Target: a polymerase nucleotidyl transferase domain-containing protein from unclassified Betaproteobacteria.

Target sequence: MRAQVLAQKPLLRAVAARHGVRSLALFGSAARGEARAASDLDFLVELEEGRSLVDLVGVKQDLEALFGRPVDAFTRASLRPEVRAAARADLVRII

Starting minibinder sequence: SNLPPDEQDAEDRRTIARYDARFAVLIDAAGDAGDRELAKALLNMFTAILNPREAPRRRRHGLQ

Predicted starting complex, target first:
Amino acid sequence: MRAQVLAQKPLLRAVAARHGVRSLALFGSAARGEARAASDLDFLVELEEGRSLVDLVGVKQDLEALFGRPVDAFTRASLRPEVRAAARADLVRII
Amino acid sequence: SNLPPDEQDAEDRRTIARYDARFAVLIDAAGDAGDRELAKALLNMFTAILNPREAPRRRRHGLQ
């Protein structure tokens, strides 16, 4: 879960470099250590200027391949402010 | 296709850019509404548009 994600930090940096990711954080149940084996992994992704949803899809797909589980990728704009505040309490920053 | 490869690539990029912009607006609106599941579904739909032969696995969740 959380430890498994953090153990892959070199590969996560490679994913970030490939798609122009400025920051990457895990949140939700996996970040709290409460994720079940089949649970989606939730990532908050900040893309560099000039990147788009194509890049966000690339991140999602690469993370799914890396972890062998469904991944949900969100930007700050795709989360309502109160959801962002709750996610901030859980965040495990990776990049 | 009779289009040269570089012209076909450029047209594909323009088409993808139009869908990217439209889905980005829809995803942001879903986020403003607090509908995280809709935002996720919209990103999955865009993913399927990019890679039709490798669309997300729908049968695992009982969806068709």
């Amino acid at each position: 879960m959380r430890a498994q994600v953090l153990a892959q930090k070199p590969l996560l940096r490679a994913v970030a470099a490939r798609h122009g990711v400025r920051s990457l954080a895990l949140f939700g149940s996996a970040a709290r250590g409460e994720a079940r084996a089949a649970s989606d992994l939730d990532f908050l992704v900040e893309l560099e200027e000039g990147r788009s949803l194509v890049d966000l899809v690339g991140v999602k797909q690469d993370l799914e391949a890396l972890f062998g589980r469904p991944v949900d990728a969100f930007t700050r704009a795709s989360l309502r402010p109160e959801v962002r505040a709750a996610a901030r309490a859980d965040l495990v920053r990776i990049i | 296709s009779n289009l040269p490869p570089d012209e076909q690539d450029a047209e594909d990029r323009r088409t993808i850019a139009r869908y990217d912009a439209r889905f980005a607006v829809l995803i942001d609106a879903a986020g403003d509404a607090g509908d995280r599941e809709l935002a996720k579904a919209l990103l999955n739909m865009f993913t399927a548009i990019l890679n039709p032969r490798e669309a997300p696995r729908r049968r695992r969740h009982g969806l068709q």

All structures and binding effects here are computed predictions, not measurements.

Problem: Suppose only variants with better predicted binding are kept. Does F23Y with A24K qualify?

Solution: It qualifies; predicted binding goes up, and both substitutions are carried forward. In the binder's first helix, Y23 grazes target L53 as phenylalanine did, and K24 packs against it as alanine did. Lysine's longer hydrocarbon stem may cover the leucine better, but the contacts show no clear cause.

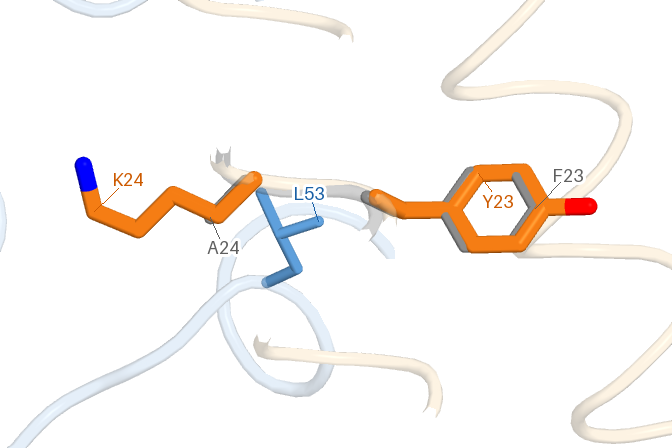
A24K and F23Y beside target L53, with old side chains gray, new ones orange and target residues blue. Dashes in these pictures mark polar contacts in a single prediction; a bond that most other predictions lack is treated as absent in the text.

Problem: Will D32S, R36L and L43T let the binder engage the target more strongly?

Solution: No, less strongly in the prediction, so they are dropped. Binder S32 gains a backbone hydrogen bond with target R80. In the second helix, however, L36 keeps target F74 but loses L79, and T43 gives up leucine's packing on target L56 and V57. The shorter side chains probably leave hydrophobic surface uncovered.

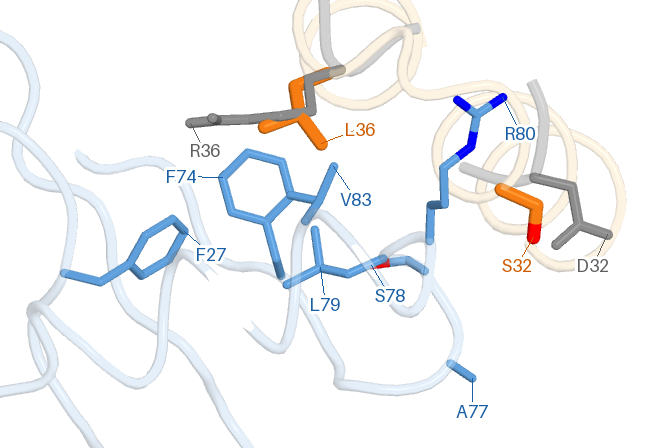
R36L and D32S with target F74, L79 and R80.

Problem: Do M45E, E54D and P56A together favour or disfavour binding?

Solution: They favour predicted binding and join the best design so far. None of these second-helix binder positions touches the target steadily, before or after, so contacts cannot explain the gain. Replacing proline with alanine might steady the helix.

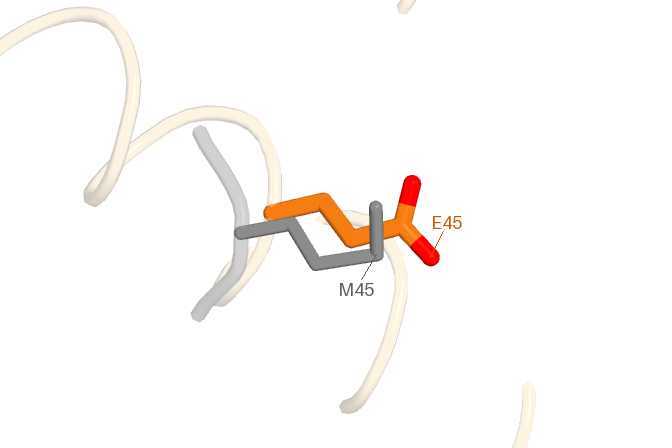
M45E, with no target residue close enough to draw.

Problem: Is the F46E, L50F, N51P variant a stronger binder?

Solution: No, it is predicted to be far weaker, with no reliable placement, and is discarded. Binder F46 and L50 covered target V54 and V57, F46 also reached L53, and N51 hydrogen-bonded to target Q61. Glutamate suits that greasy patch poorly and proline can disrupt a helix, so either could be responsible.

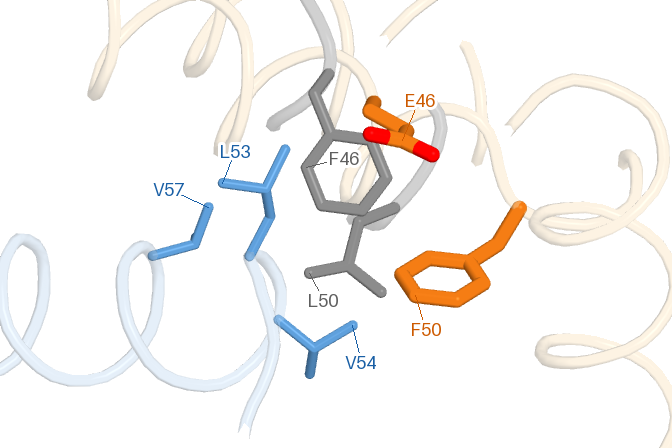
F46E and L50F laid onto the earlier pose, with target L53, V54 and V57.

Problem: Do G34R, A39L and K40H make a better or a worse binder?

Solution: A far worse one by prediction, too uncertain to position, so none stays. Binder G34, in the loop, had no steady contact, and A39 just brushed target S78. Binder K40 formed salt bridges with target D40 and D72 and lay against F74. Histidine, shorter and mostly neutral, probably cannot replace it.

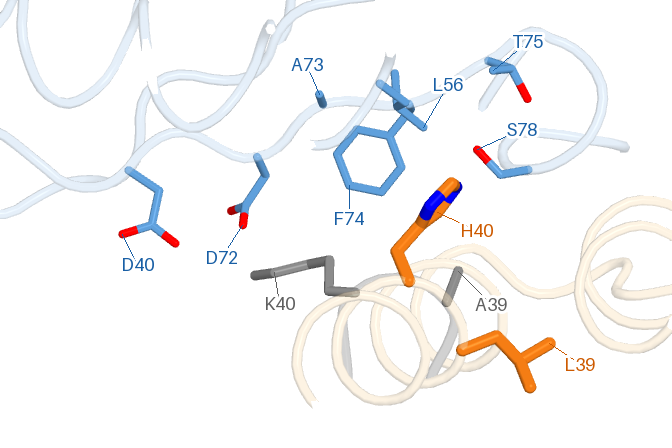
K40H and A39L laid onto the earlier pose, with target D40, D72, F74 and S78.

Problem: If the bar is improved binding, does D32E with L43R qualify?

Solution: It doesn't; predicted binding falls sharply. Binder E32 makes only glancing contacts. R43 gains a salt bridge with target D72, but abandons target L56 and V57 and brings its positive charge near target K60. Binder K24, R36 and K40 also lose packing. The salt bridge seems poor compensation.

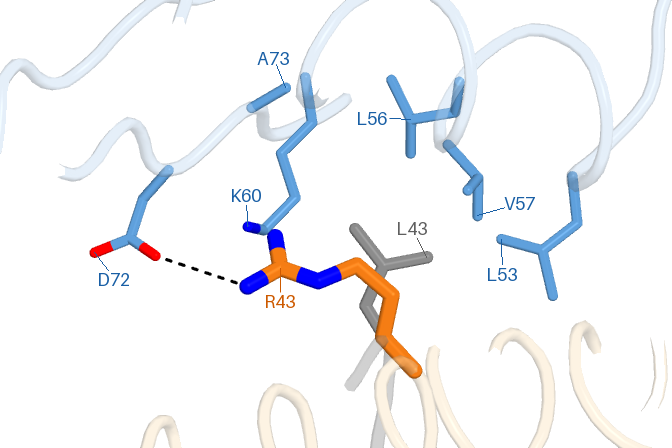
L43R with target L56, V57, K60 and D72.

Problem: Will K40N and F46Y give the binder a stronger hold?

Solution: No, a much weaker one is expected, and no dependable pose emerges. Asparagine lacks the charge that paired binder K40 with target D40 and D72, while tyrosine adds a hydroxyl to the ring that rested on target L53, V54 and V57. Either could hurt, and neither is kept.

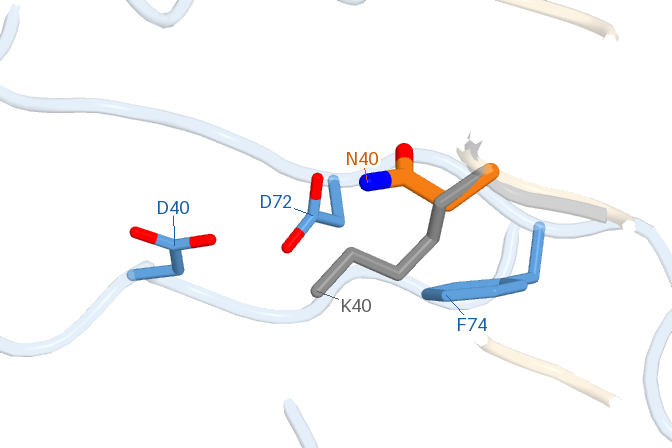
K40N laid onto the earlier pose, with target D40, D72 and F74.

Problem: Does D32Q with A39L favour or disfavour binding?

Solution: It does neither in the prediction, so the best design so far stands. Binder Q32 hydrogen-bonds to the backbone of target A77 and L79, and L39 packs on target F74. Meanwhile binder R36 loses target L79, K40 loses F74, and L43 trades target L56 for K60. Gains and losses apparently cancel.

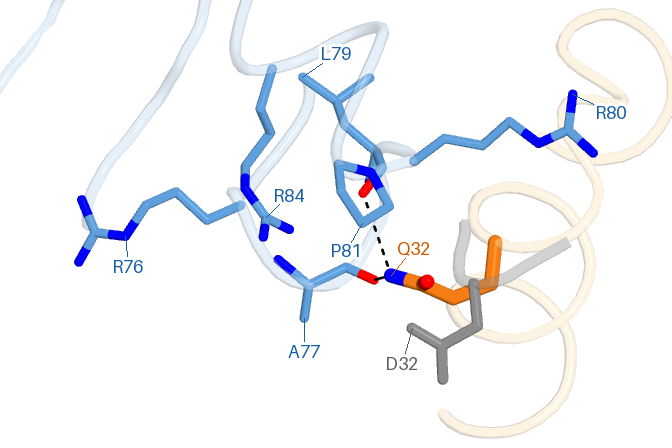
D32Q with target A77, L79 and R80.

Problem: Is the R36L, K40E, F46K variant a stronger binder?

Solution: No, it is modelled as far weaker, without a credible pose, and is set aside. Binder position 36 loses the long side chain that spanned target F74 and L79. E40 would face the target's acidic D40 and D72, and K46 would bring charge to its hydrophobic helix. Each is a plausible mismatch.

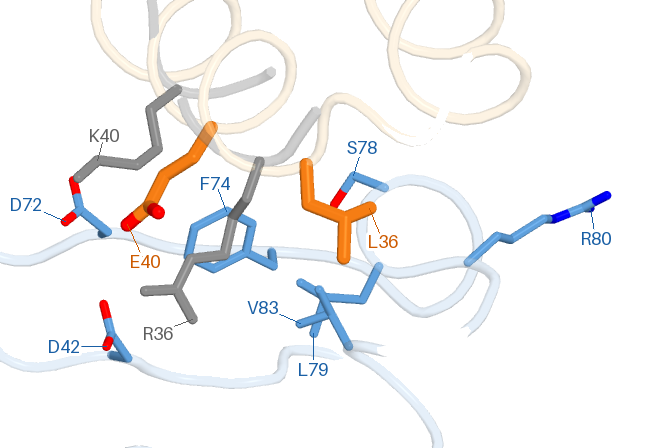
K40E and R36L laid onto the earlier pose, with target D72, F74 and L79.

Problem: Do K24R and L43Q turn this into a better or a worse binder?

Solution: A worse binder, as computed, so both are dropped. Binder R24 still rests on target L53. Q43 exchanges packing on target L56 and V57 for a hydrogen bond to the backbone of target A73, while binder R36 and L50 lose packing too. Position 43 again seems to prefer a hydrophobic side chain.

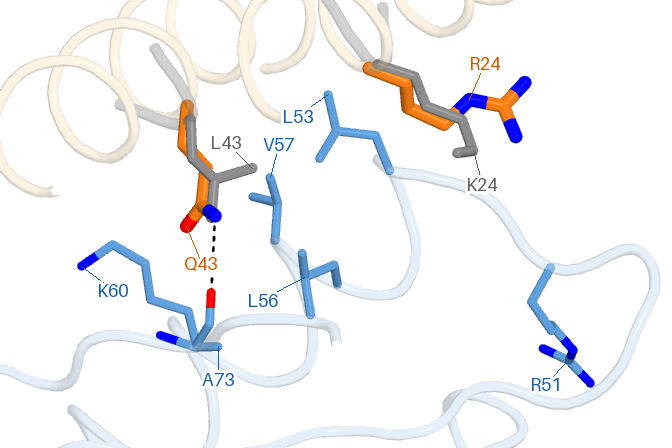
L43Q and K24R with target L53, L56, V57 and A73.

Problem: With room only for improvements, does G31Y with F46W qualify?

Solution: It doesn't; predicted binding drops steeply and the placement becomes uncertain. Binder G31 lay lightly against target A77, S78 and R80, where tyrosine may not fit. Tryptophan at 46 remains aromatic but could be too bulky for phenylalanine's place on target L53, V54 and V57.

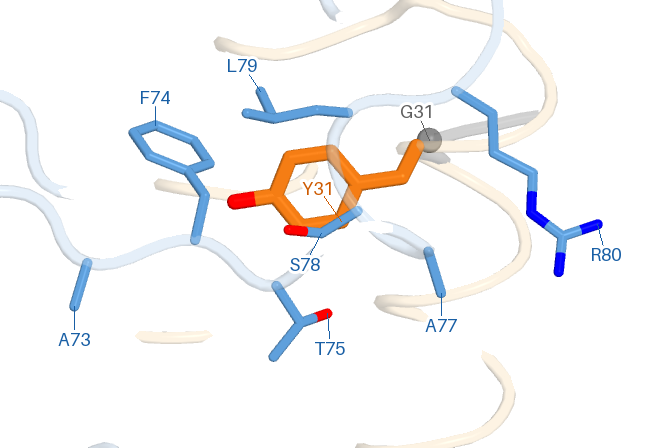
G31Y laid onto the earlier pose, with target A77, S78 and R80.

Problem: Will R36K and F46D let the binder engage more strongly?

Solution: No, far less strongly by prediction, with no trustworthy pose, so neither is retained. Lysine preserves the charge of binder R36, which lay across target F74 and L79. Aspartate at 46 is the likelier culprit, replacing a ring with a short, charged group beside target L53, V54 and V57.

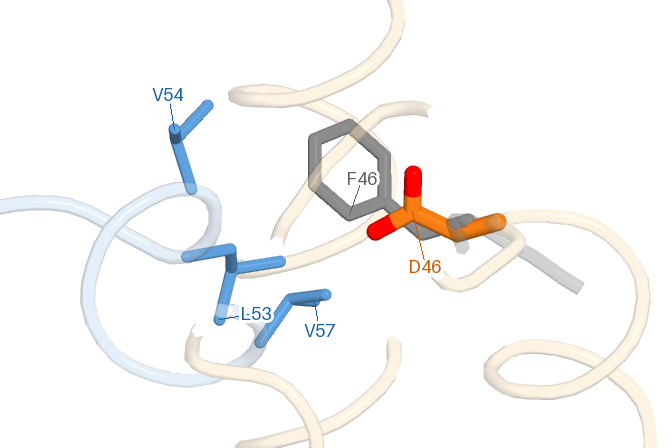
F46D laid onto the earlier pose, with target L53, V54 and V57.

Problem: Do I16Y, D20Y and F46M favour or disfavour binding?

Solution: They strongly disfavour predicted binding, leave the pose unresolved and are discarded. Binder I16 merely skimmed target V54, but D20 hydrogen-bonded to target S52 and the backbone of L53 and V54, an arrangement tyrosine is unlikely to reproduce. Methionine at 46 is hydrophobic but lacks phenylalanine's flat face.

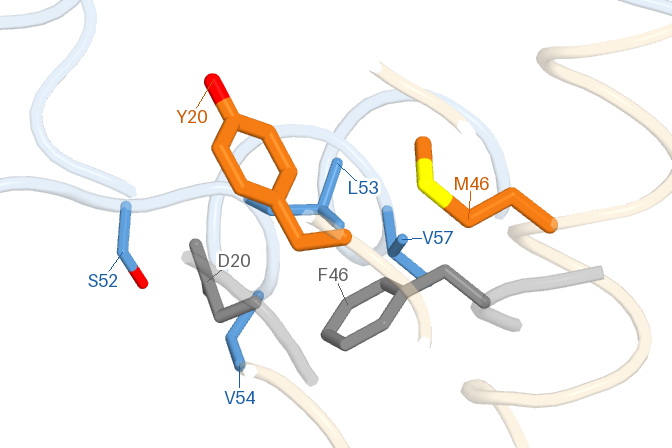
D20Y and F46M with target S52, L53, V54 and V57.

Problem: Is the A33R, P52E variant a stronger binder?

Solution: Yes, it is predicted to be stronger and becomes the best design so far. Binder R33 only grazes target R80, and E52 makes no steady contact. Elsewhere, binder N44 gains a hydrogen bond to target K60, and T47 packs on target Q61. Removing proline may let the second helix settle better.

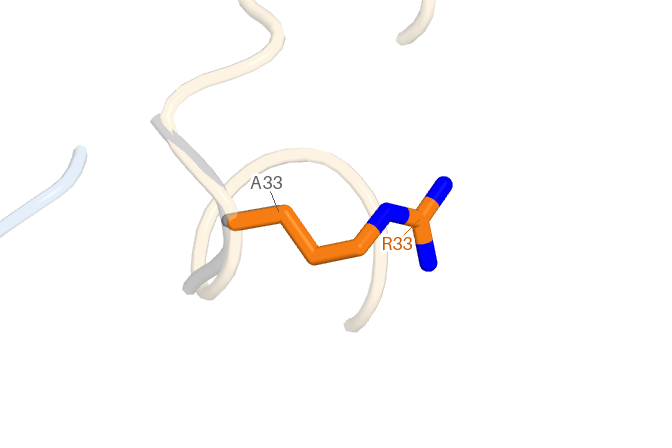
A33R, with no target residue near enough to draw.

Problem: Do I27H and T47N make a better or a worse binder?

Solution: A worse one in the model, so neither stays. Binder H27 still contacts target L53, though it is more polar than isoleucine. N47 keeps target V57 and swaps packing on Q61 for a hydrogen bond. Poorer hydrophobic cover is possible, but the contacts explain little.

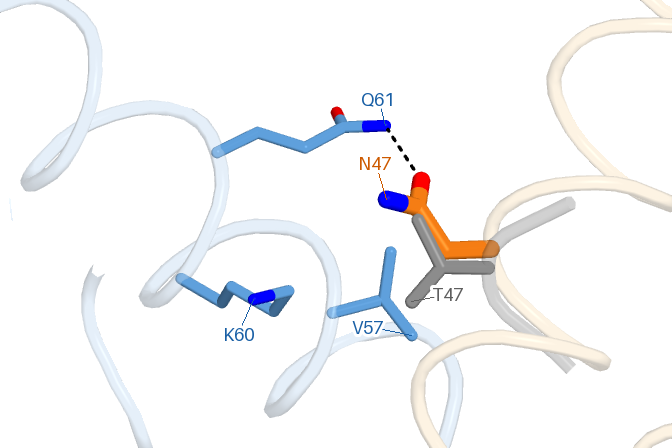
T47N with target V57, K60 and Q61.

Problem: Under the same rule of keeping only gains, does D28F with K40H qualify?

Solution: It doesn't; predicted binding falls a long way, with no convincing pose. Binder D28 only skirted target A77 and S78, where a ring might crowd. Histidine at 40 again removes the lysine paired with target D72, the suspect shared with the earlier K40H design.

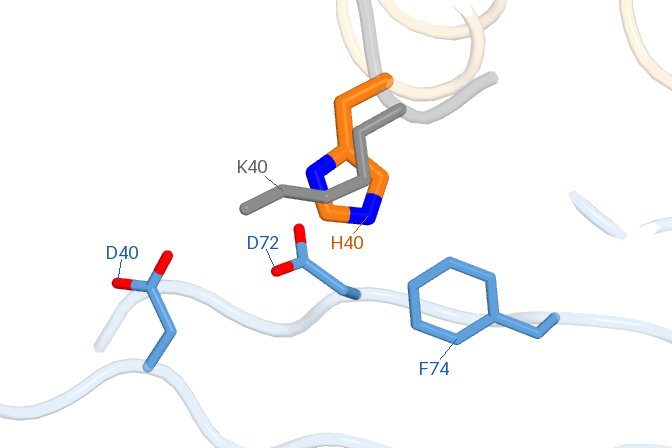
K40H with target D40, D72 and F74.

Problem: Will R36M, T47E and R53F let the binder engage the target more strongly?

Solution: Yes, more strongly in the prediction, and all three are kept. Binder M36 extends arginine's packing on target F74 and L79 to F27, R80 and V83, suggesting that a flexible, nonpolar chain suits this site. E47 retains target V57 and Q61, adding a hydrogen bond to Q61 and a salt bridge with target K60, despite nearby target E64. Binder N44 loses its bond to K60, and F53, like the arginine before it, has no steady contact. No single substitution can be credited.

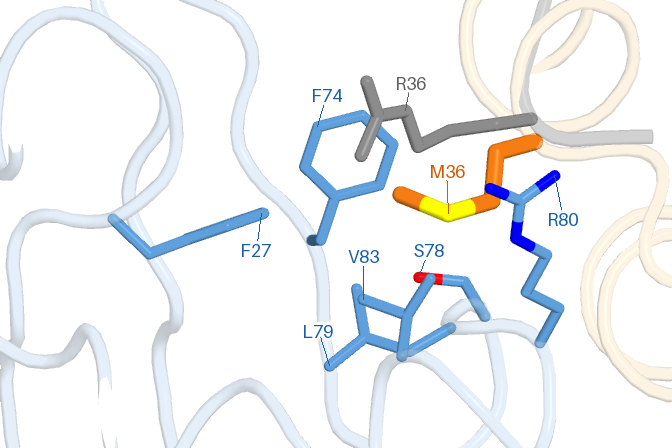
R36M with target F27, F74, L79, R80 and V83.

This is the best design overall, with a confidently modelled interface and far better predicted binding than the start. It carries F23Y, A24K, A33R, R36M, M45E, T47E, P52E, R53F, E54D and P56A.

Final sequence: SNLPPDEQDAEDRRTIARYDARYKVLIDAAGDRGDMELAKALLNEFEAILNEFDAARRRRHGLQ

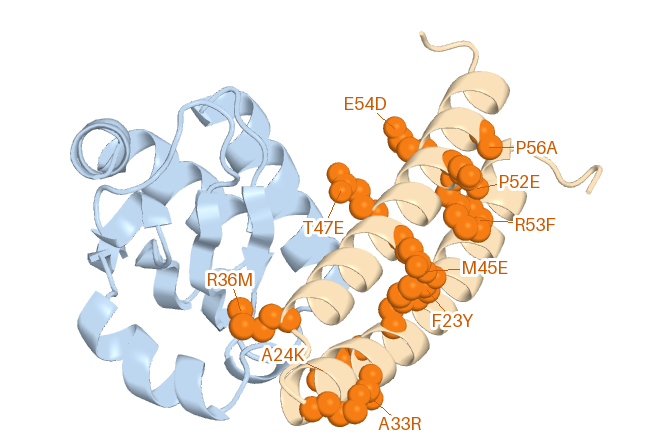
The final complex, target pale blue and binder pale orange, with side chains that differ from the start as orange spheres.

The predictions favour hydrophobic cover of target L53, V54, L56 and V57, supplied by binder I27, L43, F46 and L50 and probably the stem of K24. They also favour a long nonpolar side chain at binder position 36, against target F27, F74, L79 and V83. Polar partners complete the interface: binder D20 for target S52 and the adjoining backbone, K40 for target D40 and D72, E47 for target K60 and Q61, and N51 for target Q61.

The predictions argue against polar residues at binder position 43 and against replacing K40 or F46, although every such design carried other substitutions too. Above all, they discourage giving up hydrophobic packing for an isolated hydrogen bond or salt bridge.